Designing a minibinder against a DUF4325 domain-containing protein

The target is a DUF4325 domain-containing protein from Flavobacteriaceae.

Target sequence: MEKILNIDLTPYRGINSTSLTGRPQGKDVRQELKLDTKEESHDKILVHIPLGTTSFNPSFFLGLFYNSIKKLGSIEKFEEKFIFVFNKNESEILKEIISDNIDEALTYAKNSLRDSKKGFGF

Starting binder sequence: QKKLTKEEKRREIIQVYLALLEEAQKQEAEEEEAAADADEEDAERARERRRQNRGAINFLLRKLKRLQ

Predicted structure:
């Protein structure tokens, strides 16, 4: 039976903020979630985007997920395991914005894997 | 109707990014004022926050340029 981990990002938006920003903040979230170990014990990771989120900044995304992408070896394998889920009431506008933000972050990760570089400038 | 045309969607996306940019610029101004009063350890943390704010502002400007 497939093991599924559900992650709710609501606690990690800034105070009075609709944005997920900052690479150090993404790294802190990874540590708080214990994602390094939990992702290895689960088959799928469902990442729930909180209702009303207006930005999923690529720096935050990479702070949170670059190590997962690196361990899996490609963005394609990452996308097979990590599923981003919107609230059923989320607007099409915000879905489009957040999907674009995620795609940009994945492009940076893909380039970094090819180039074997550290750090991501935005 | 709840459904938007492609052009109406584009305008709504621009408005979201403009609101985010305004907030980021406000946060930058507040961080500059706080950094002026900081001791040395707080000044380094303030410089790092300002770099992150500039990165966020540059990201938003790039998105707006592409949409406009």

All structures and outcomes here are computed predictions, and none comes from measurement.

1. Is L20A/Q52G/K63Q likely to strengthen the starting design's binding? Result: No, it probably weakens it. On binder helix 1, Leu20 packs against target Thr54 and Ser55, whereas alanine only grazes Thr54. On helix 2, Gly52 loses the contact with target Pro24, and Gln63 trades salt bridges to target Asp100 and Glu104 for a hydrogen bond to Glu104. New contacts from binder Glu23 to target Ser17 and Thr18 apparently do not compensate. The starting design remains the baseline.

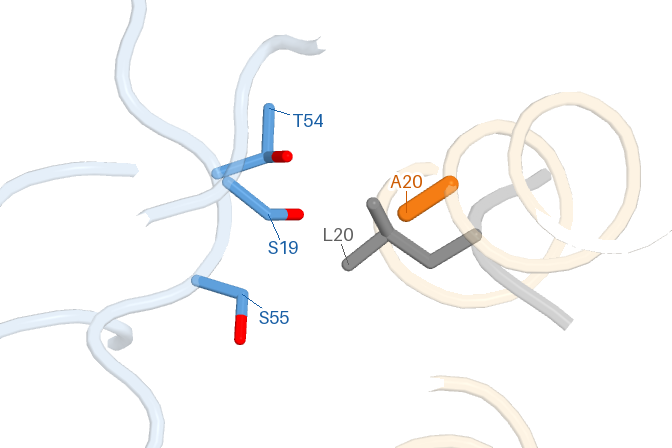
L20A beside target Ser19, Thr54 and Ser55, with the old side chain gray, the new one orange and target residues blue. The close-ups each come from a single predicted structure, whose polar contacts are dashed; the description keeps to bonds found in a majority of the models.

2. Is I13K/G55D predicted to improve on the baseline? Result: Yes, it is an improvement. On helix 1, Ile13 packs against target Ile93, Glu96 and Ile97. Lysine gives up Ile93 but keeps the others and forms a salt bridge with Glu96, so its hydrocarbon stem and charged tip plausibly suit this partly greasy, partly acidic surface. Binder position 55 has no steady contact before or after, though an indirect contribution is possible. Both substitutions enter the baseline.

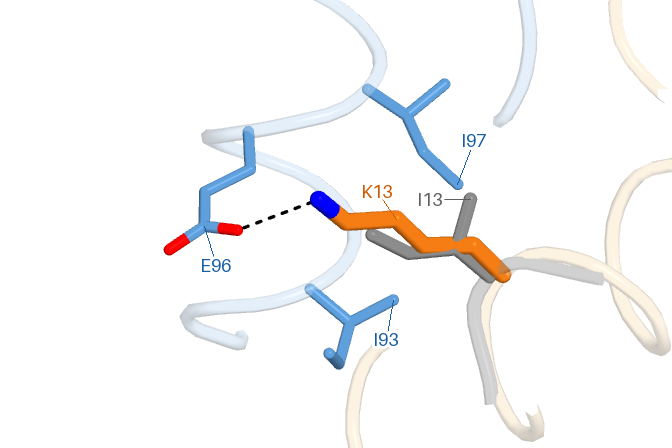
I13K beside target Ile93, Glu96 and Ile97.

3. How does E12F/L20N/Q52S rate as a change to binding? Result: Neutral, most likely. Binder Phe12 rests on target Ile93 as glutamate does. Asn20 loses target Ser55 but hydrogen-bonds to Thr54, while Ser52 gives up packing on target Pro24 and a hydrogen bond to Gln25. Gains and losses may cancel, and the baseline stands.

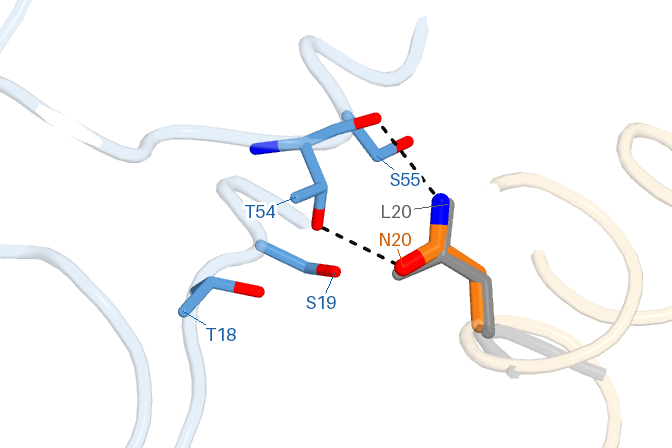
L20N beside target Thr18, Ser19, Thr54 and Ser55.

4. Which is predicted to bind more strongly, L4Y/K9L/R62D or the baseline? Result: The baseline, by far, and the variant has no reliable modelled placement. In the baseline, binder Leu4 and Lys9 pack on target Ile93, Lys9 pairs with target Glu96, and Arg62 engages target Glu104 and Tyr108. Leucine cannot form a salt bridge, and Asp62 would face a like charge, so lost charge pairing is a plausible cause.

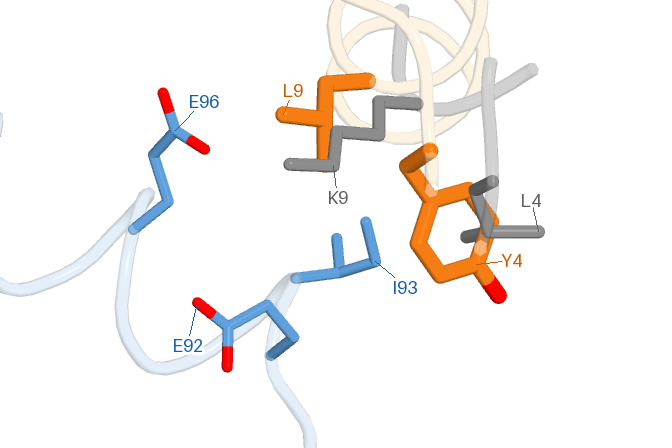
K9L and L4Y beside target Glu92, Ile93 and Glu96.

5. Does E12D/E48R/K63D raise, lower or preserve predicted binding? Result: It lowers it sharply, leaving no trustworthy complex. Baseline Glu12 and Glu48 pack on target Ile93 and Pro24, respectively. The clearest suspect is binder Asp63, which puts an acid where lysine pairs with target Asp100 and Glu104, but its effect is not isolated.

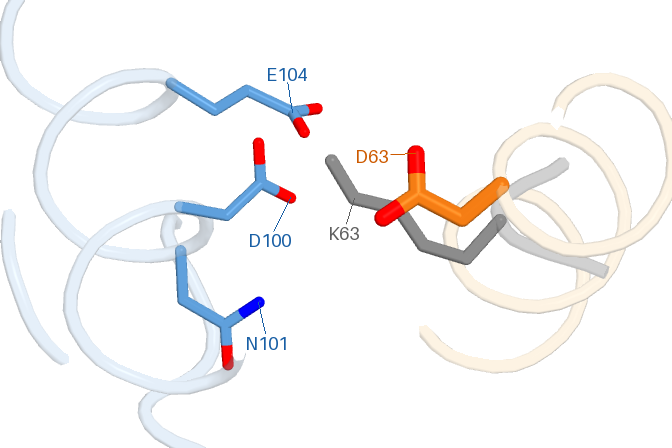
K63D beside target Asp100, Asn101 and Glu104, with the variant laid onto the earlier design's pose.

6. Is A56Y/F59M likely to strengthen binding? Result: No, it probably weakens it greatly, and the binder's placement becomes uncertain. On helix 2, Ala56 just brushes target Asn57, and Phe59 packs on target Pro58 and Glu104. Tyrosine may be too bulky, or flexible methionine may poorly replace a flat ring against proline.

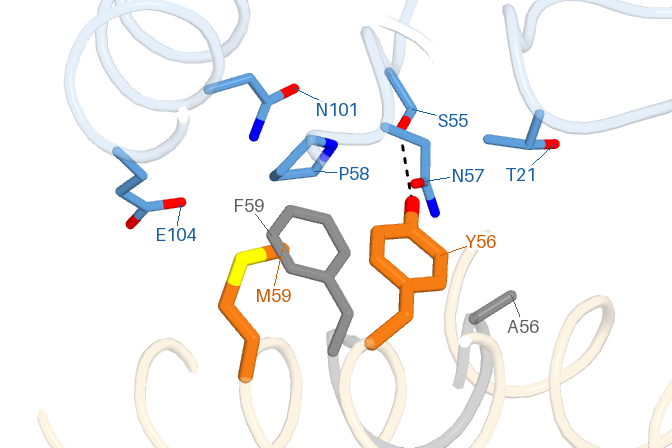
F59M and A56Y beside target Thr21, Ser55, Asn57, Pro58, Asn101 and Glu104.

7. Is R51D/Q52S/K63Q expected to improve on the baseline? Result: Yes, it comes out ahead. Binder position 51 has no steady contact either way, Ser52 leaves target Pro24 but keeps the hydrogen bond to Gln25, and Gln63 hydrogen-bonds to target Glu104 in place of lysine's salt bridges. Elsewhere, binder Lys13 now pairs with target Asp100 and Asp55 hydrogen-bonds to target Ser59, although Glu48 lies near the like-charged target Asp28. The new bonds may explain the gain, since Q52S and K63Q also occur in designs that bring none. All three substitutions are carried forward.

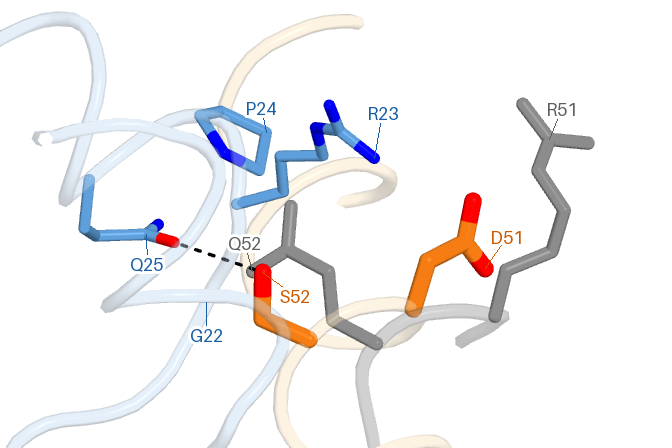
Q52S and R51D beside target Gly22, Arg23, Pro24 and Gln25.

8. How does E48Q/R54Q/A56L rate as a change to binding? Result: Harmful, most likely. Binder Gln48 removes the like charge near target Asp28 but now only skims Pro24 and Gln25. Leu56 packs on target Thr21, as alanine does, and binder position 54 makes no steady contact. Looser packing on Pro24 may contribute, but the contacts explain little.

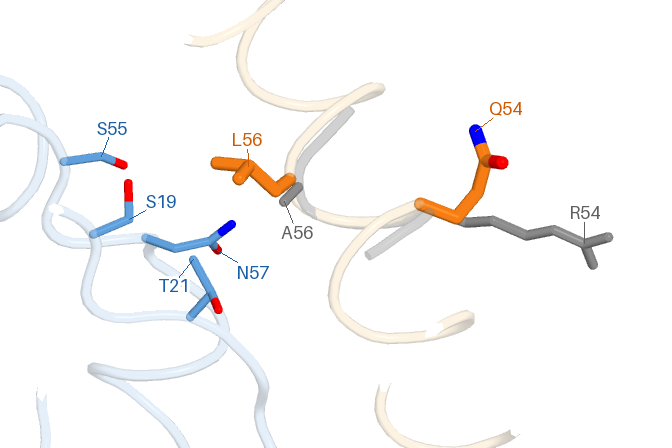
A56L and R54Q beside target Ser19, Thr21, Ser55 and Asn57.

9. Which is predicted to bind more strongly, E48Q/N53T/A56L or the baseline? Result: Neither; they look equivalent. Binder Gln48 keeps its packing on target Pro24, Leu56 stays on target Thr21, and position 53 has no steady contact. Compared with design 8, this design keeps Arg54 and changes Asn53, which suggests that binder residues away from the contact surface can matter.

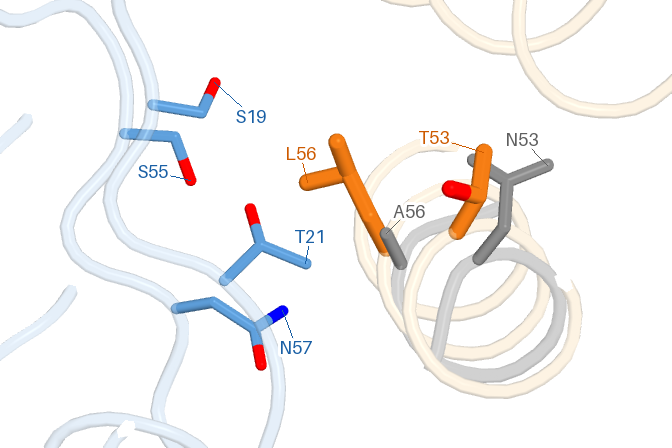
A56L and N53T beside target Ser19, Thr21, Ser55 and Asn57.

10. Does E12A/R62K raise, lower or preserve predicted binding? Result: It preserves it. Binder Ala12 still packs on target Ile93, so a long side chain seems unnecessary there. Lys62 retains arginine's salt bridge to target Glu104 and adds a hydrogen bond to Tyr108, while binder Val16 gains contact with target Leu94. Neither substitution is kept.

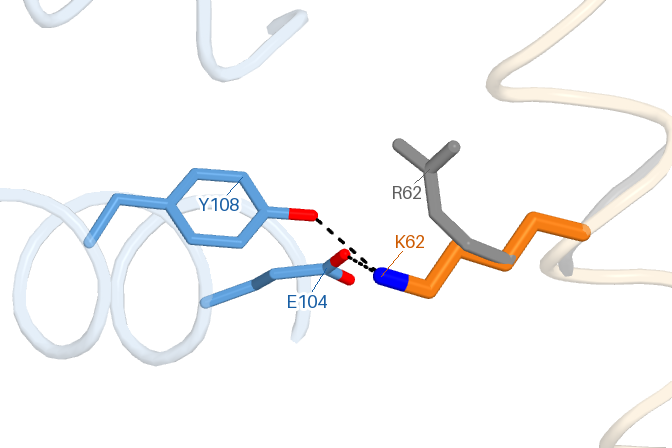
R62K beside target Glu104 and Tyr108.

11. Is V16A/S52D likely to strengthen binding? Result: No, it probably weakens it severely, and no dependable complex emerges. Baseline Val16 packs on target Thr54 and Ile97, and Ser52 hydrogen-bonds to target Gln25. Alanine could leave a cavity, while aspartate could bring a poorly accommodated charge to the interface. Either may be responsible.

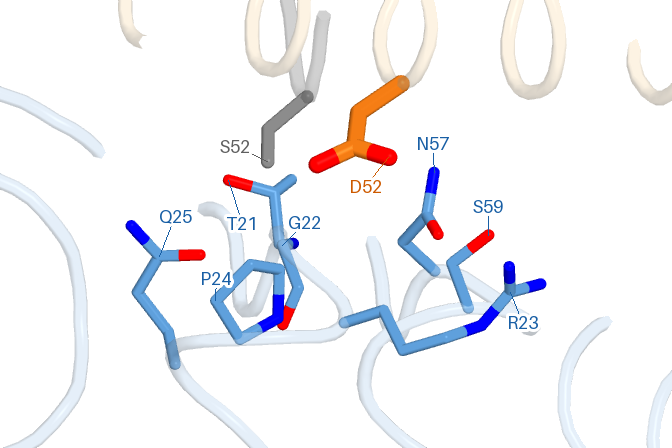
S52D beside target Thr21, Gly22, Arg23, Pro24, Gln25, Asn57 and Ser59.

12. Is E12A/N53T/A56L predicted to improve on the baseline? Result: No, they are roughly equal. Binder Ala12 keeps target Ile93, Thr53 stays free of steady contacts, and Leu56 packs on target Thr21 just as alanine does. The larger side chain finds no new partner, which fits the unchanged outcome.

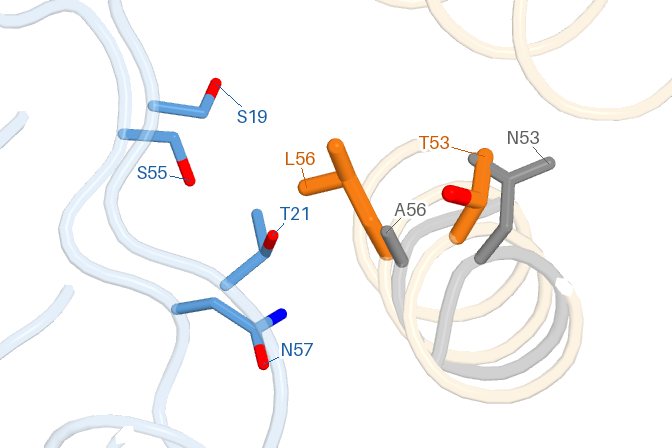
A56L and N53T beside target Ser19, Thr21, Ser55 and Asn57.

13. How does L20A/E48Q/A56L rate as a change to binding? Result: Beneficial, most likely. Binder Ala20 gives up leucine's packing on target Thr54, and Gln48 holds target Pro24 without a like charge near Asp28. Leu56 now reaches target Ser19 and Asn57 as well as Thr21. Binder Val16 gains target Leu94, and Glu23 packs on target Ser17 and hydrogen-bonds to Thr18. Design 9 shares E48Q/A56L without a gain, so shrinking position 20 may let Leu56 and Glu23 settle against the target's loops. Design 1 shows that L20A does not guarantee improvement. All three substitutions join the baseline.

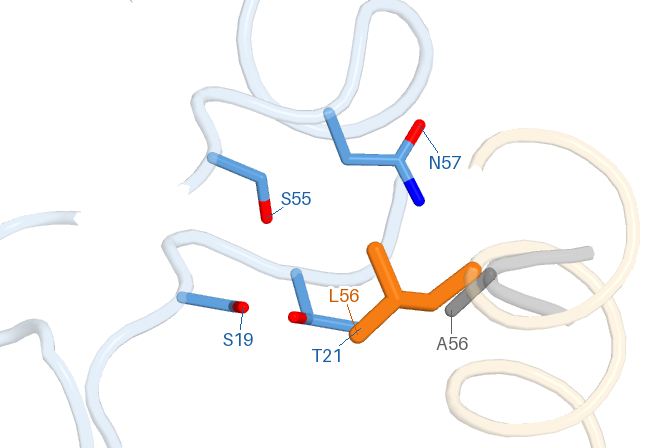
A56L beside target Ser19, Thr21, Ser55 and Asn57.

14. Which is predicted to bind more strongly, E12R/L56F/Q63E or the baseline? Result: The baseline. Binder Arg12 still packs on target Ile93, and Phe56 adds target Ser55 to leucine's contacts. However, Glu63 replaces a hydrogen bond to target Glu104 with a like-charge encounter, and binder Glu23 loses target Ser17 and Thr18. Repulsion, or displacement by the larger ring, could outweigh the extra packing.

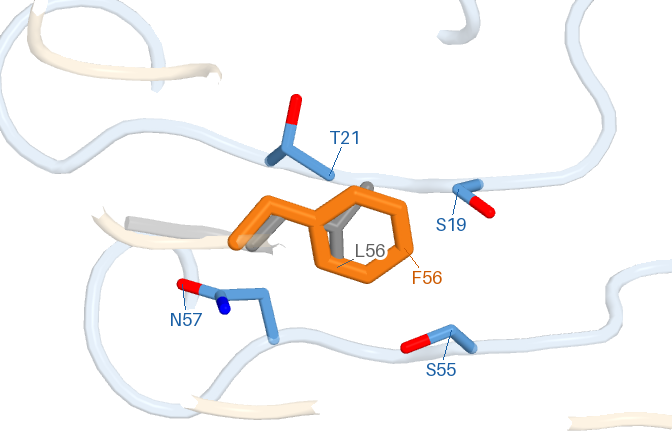
L56F beside target Ser19, Thr21, Ser55 and Asn57.

15. Does Q48F/L56S/R66K raise, lower or preserve predicted binding? Result: It lowers it substantially. Binder Phe48 keeps target Pro24, and Lys66 keeps arginine's salt bridge to target Glu104. Ser56 retains target Thr21 but loses Ser19 and Asn57, and binder Gln27 loses its hydrogen bond to the backbone of target Asn16. A looser fit against these loops is the likeliest explanation.

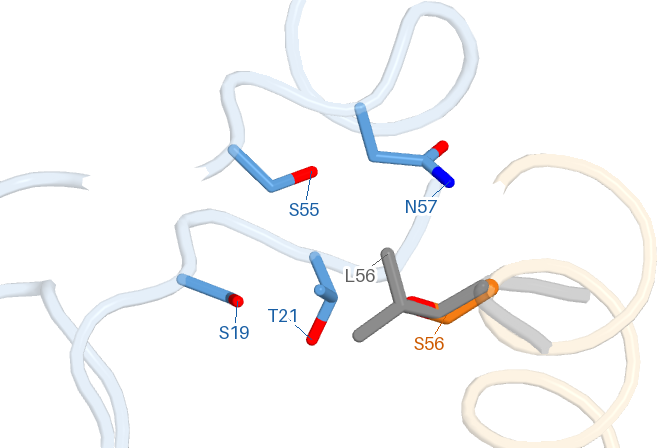
L56S beside target Ser19, Thr21, Ser55 and Asn57.

16. Is K13R/E23Y/F59M likely to strengthen binding? Result: No, it probably weakens it greatly. Binder Arg13 keeps target Ile97 and Asp100 but loses Glu96. Tyr23 swaps hydrogen bonds to target Thr18 for one to the Asn16 backbone, and Met59 keeps target Pro58 but loses Asn101. Binder Tyr17 and Gln27 also lose their hydrogen bonds, to target Asn101 and Asn16. New contacts from binder Ser52 and Arg62 apparently cannot offset such widespread losses.

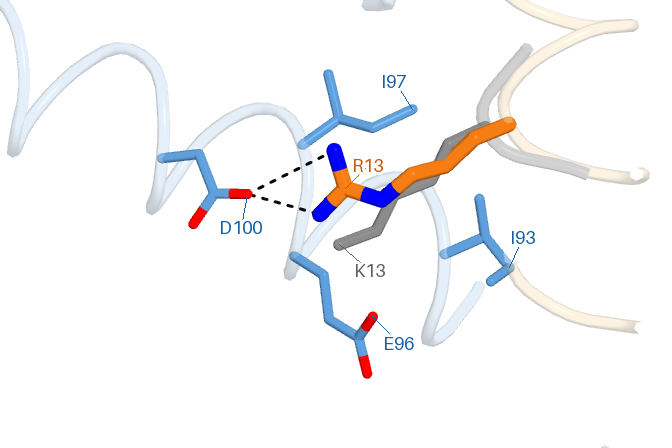
K13R beside target Ile93, Glu96, Ile97 and Asp100.

17. Is K9R/S52Q expected to improve on the baseline? Result: No, it is a large step backward. Binder Arg9 keeps target Ile93 and the salt bridge to Glu96, but no longer packs against Glu96. Gln52 retains the hydrogen bond to target Gln25 and adds packing on Gly22 and Gln25, while binder Gln48 loses target Pro24. These modest shifts do not readily explain so large a drop.

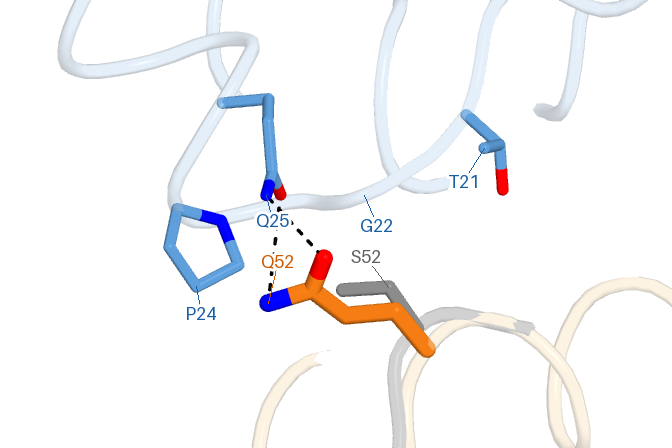
S52Q beside target Thr21, Gly22, Pro24 and Gln25.

The best design overall is design 13, which carries I13K/L20A/E48Q/R51D/Q52S/G55D/A56L/K63Q. It is predicted to bind far better than the starting design, with a confidently modelled interface.

Final binder sequence: QKKLTKEEKRREKIQVYLAALEEAQKQEAEEEEAAADADEEDAERARQRRDSNRDLINFLLRQLKRLQ

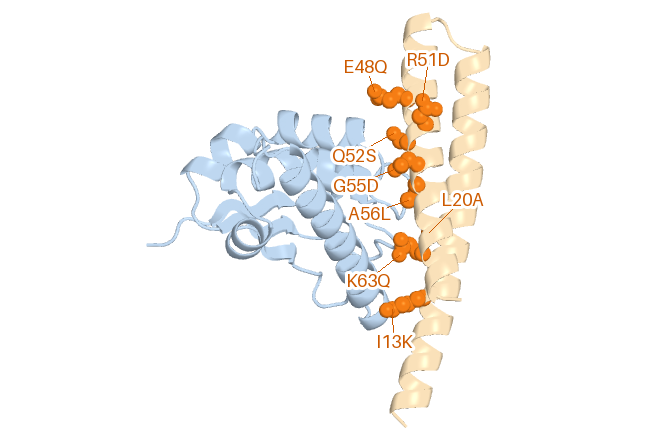
The whole final complex, with the target pale blue, the binder pale orange and side chains that differ from the start as orange spheres.

Because the substitutions come in groups, preferences at single positions remain inferences. On binder helix 1, the predictions favor Lys9 and Lys13, whose stems pack on the target while their charges meet its Glu96 and, for Lys13, Asp100. They also favor Val16 against target Thr54, Leu94 and Ile97, and Tyr17 against target Ile97 and Asn101. A small Ala20 pairs well with Leu56, while polar Glu23 and Gln27 hydrogen-bond to the target loop at Asn16 to Thr18. Position 12 tolerates both small and large side chains.

On helix 2, the predictions favor neutral Gln48 on target Pro24, small polar Ser52 at target Gln25, and Asp55 hydrogen-bonding to target Asn57 and Ser59. Medium-sized, hydrophobic Leu56 fits against target Ser19, Thr21 and Asn57, and aromatic Phe59 against target Pro58 and Asn101. Target Glu104 is best met by neutral hydrogen-bond donors or positive charges, such as Gln63 and Arg66.

The predictions disfavor designs with acids at binder positions 52, 62 or 63, alanine at 16, serine or an aromatic ring at 56, methionine at 59, or replacements for the lysines at 9 and 13, even arginine.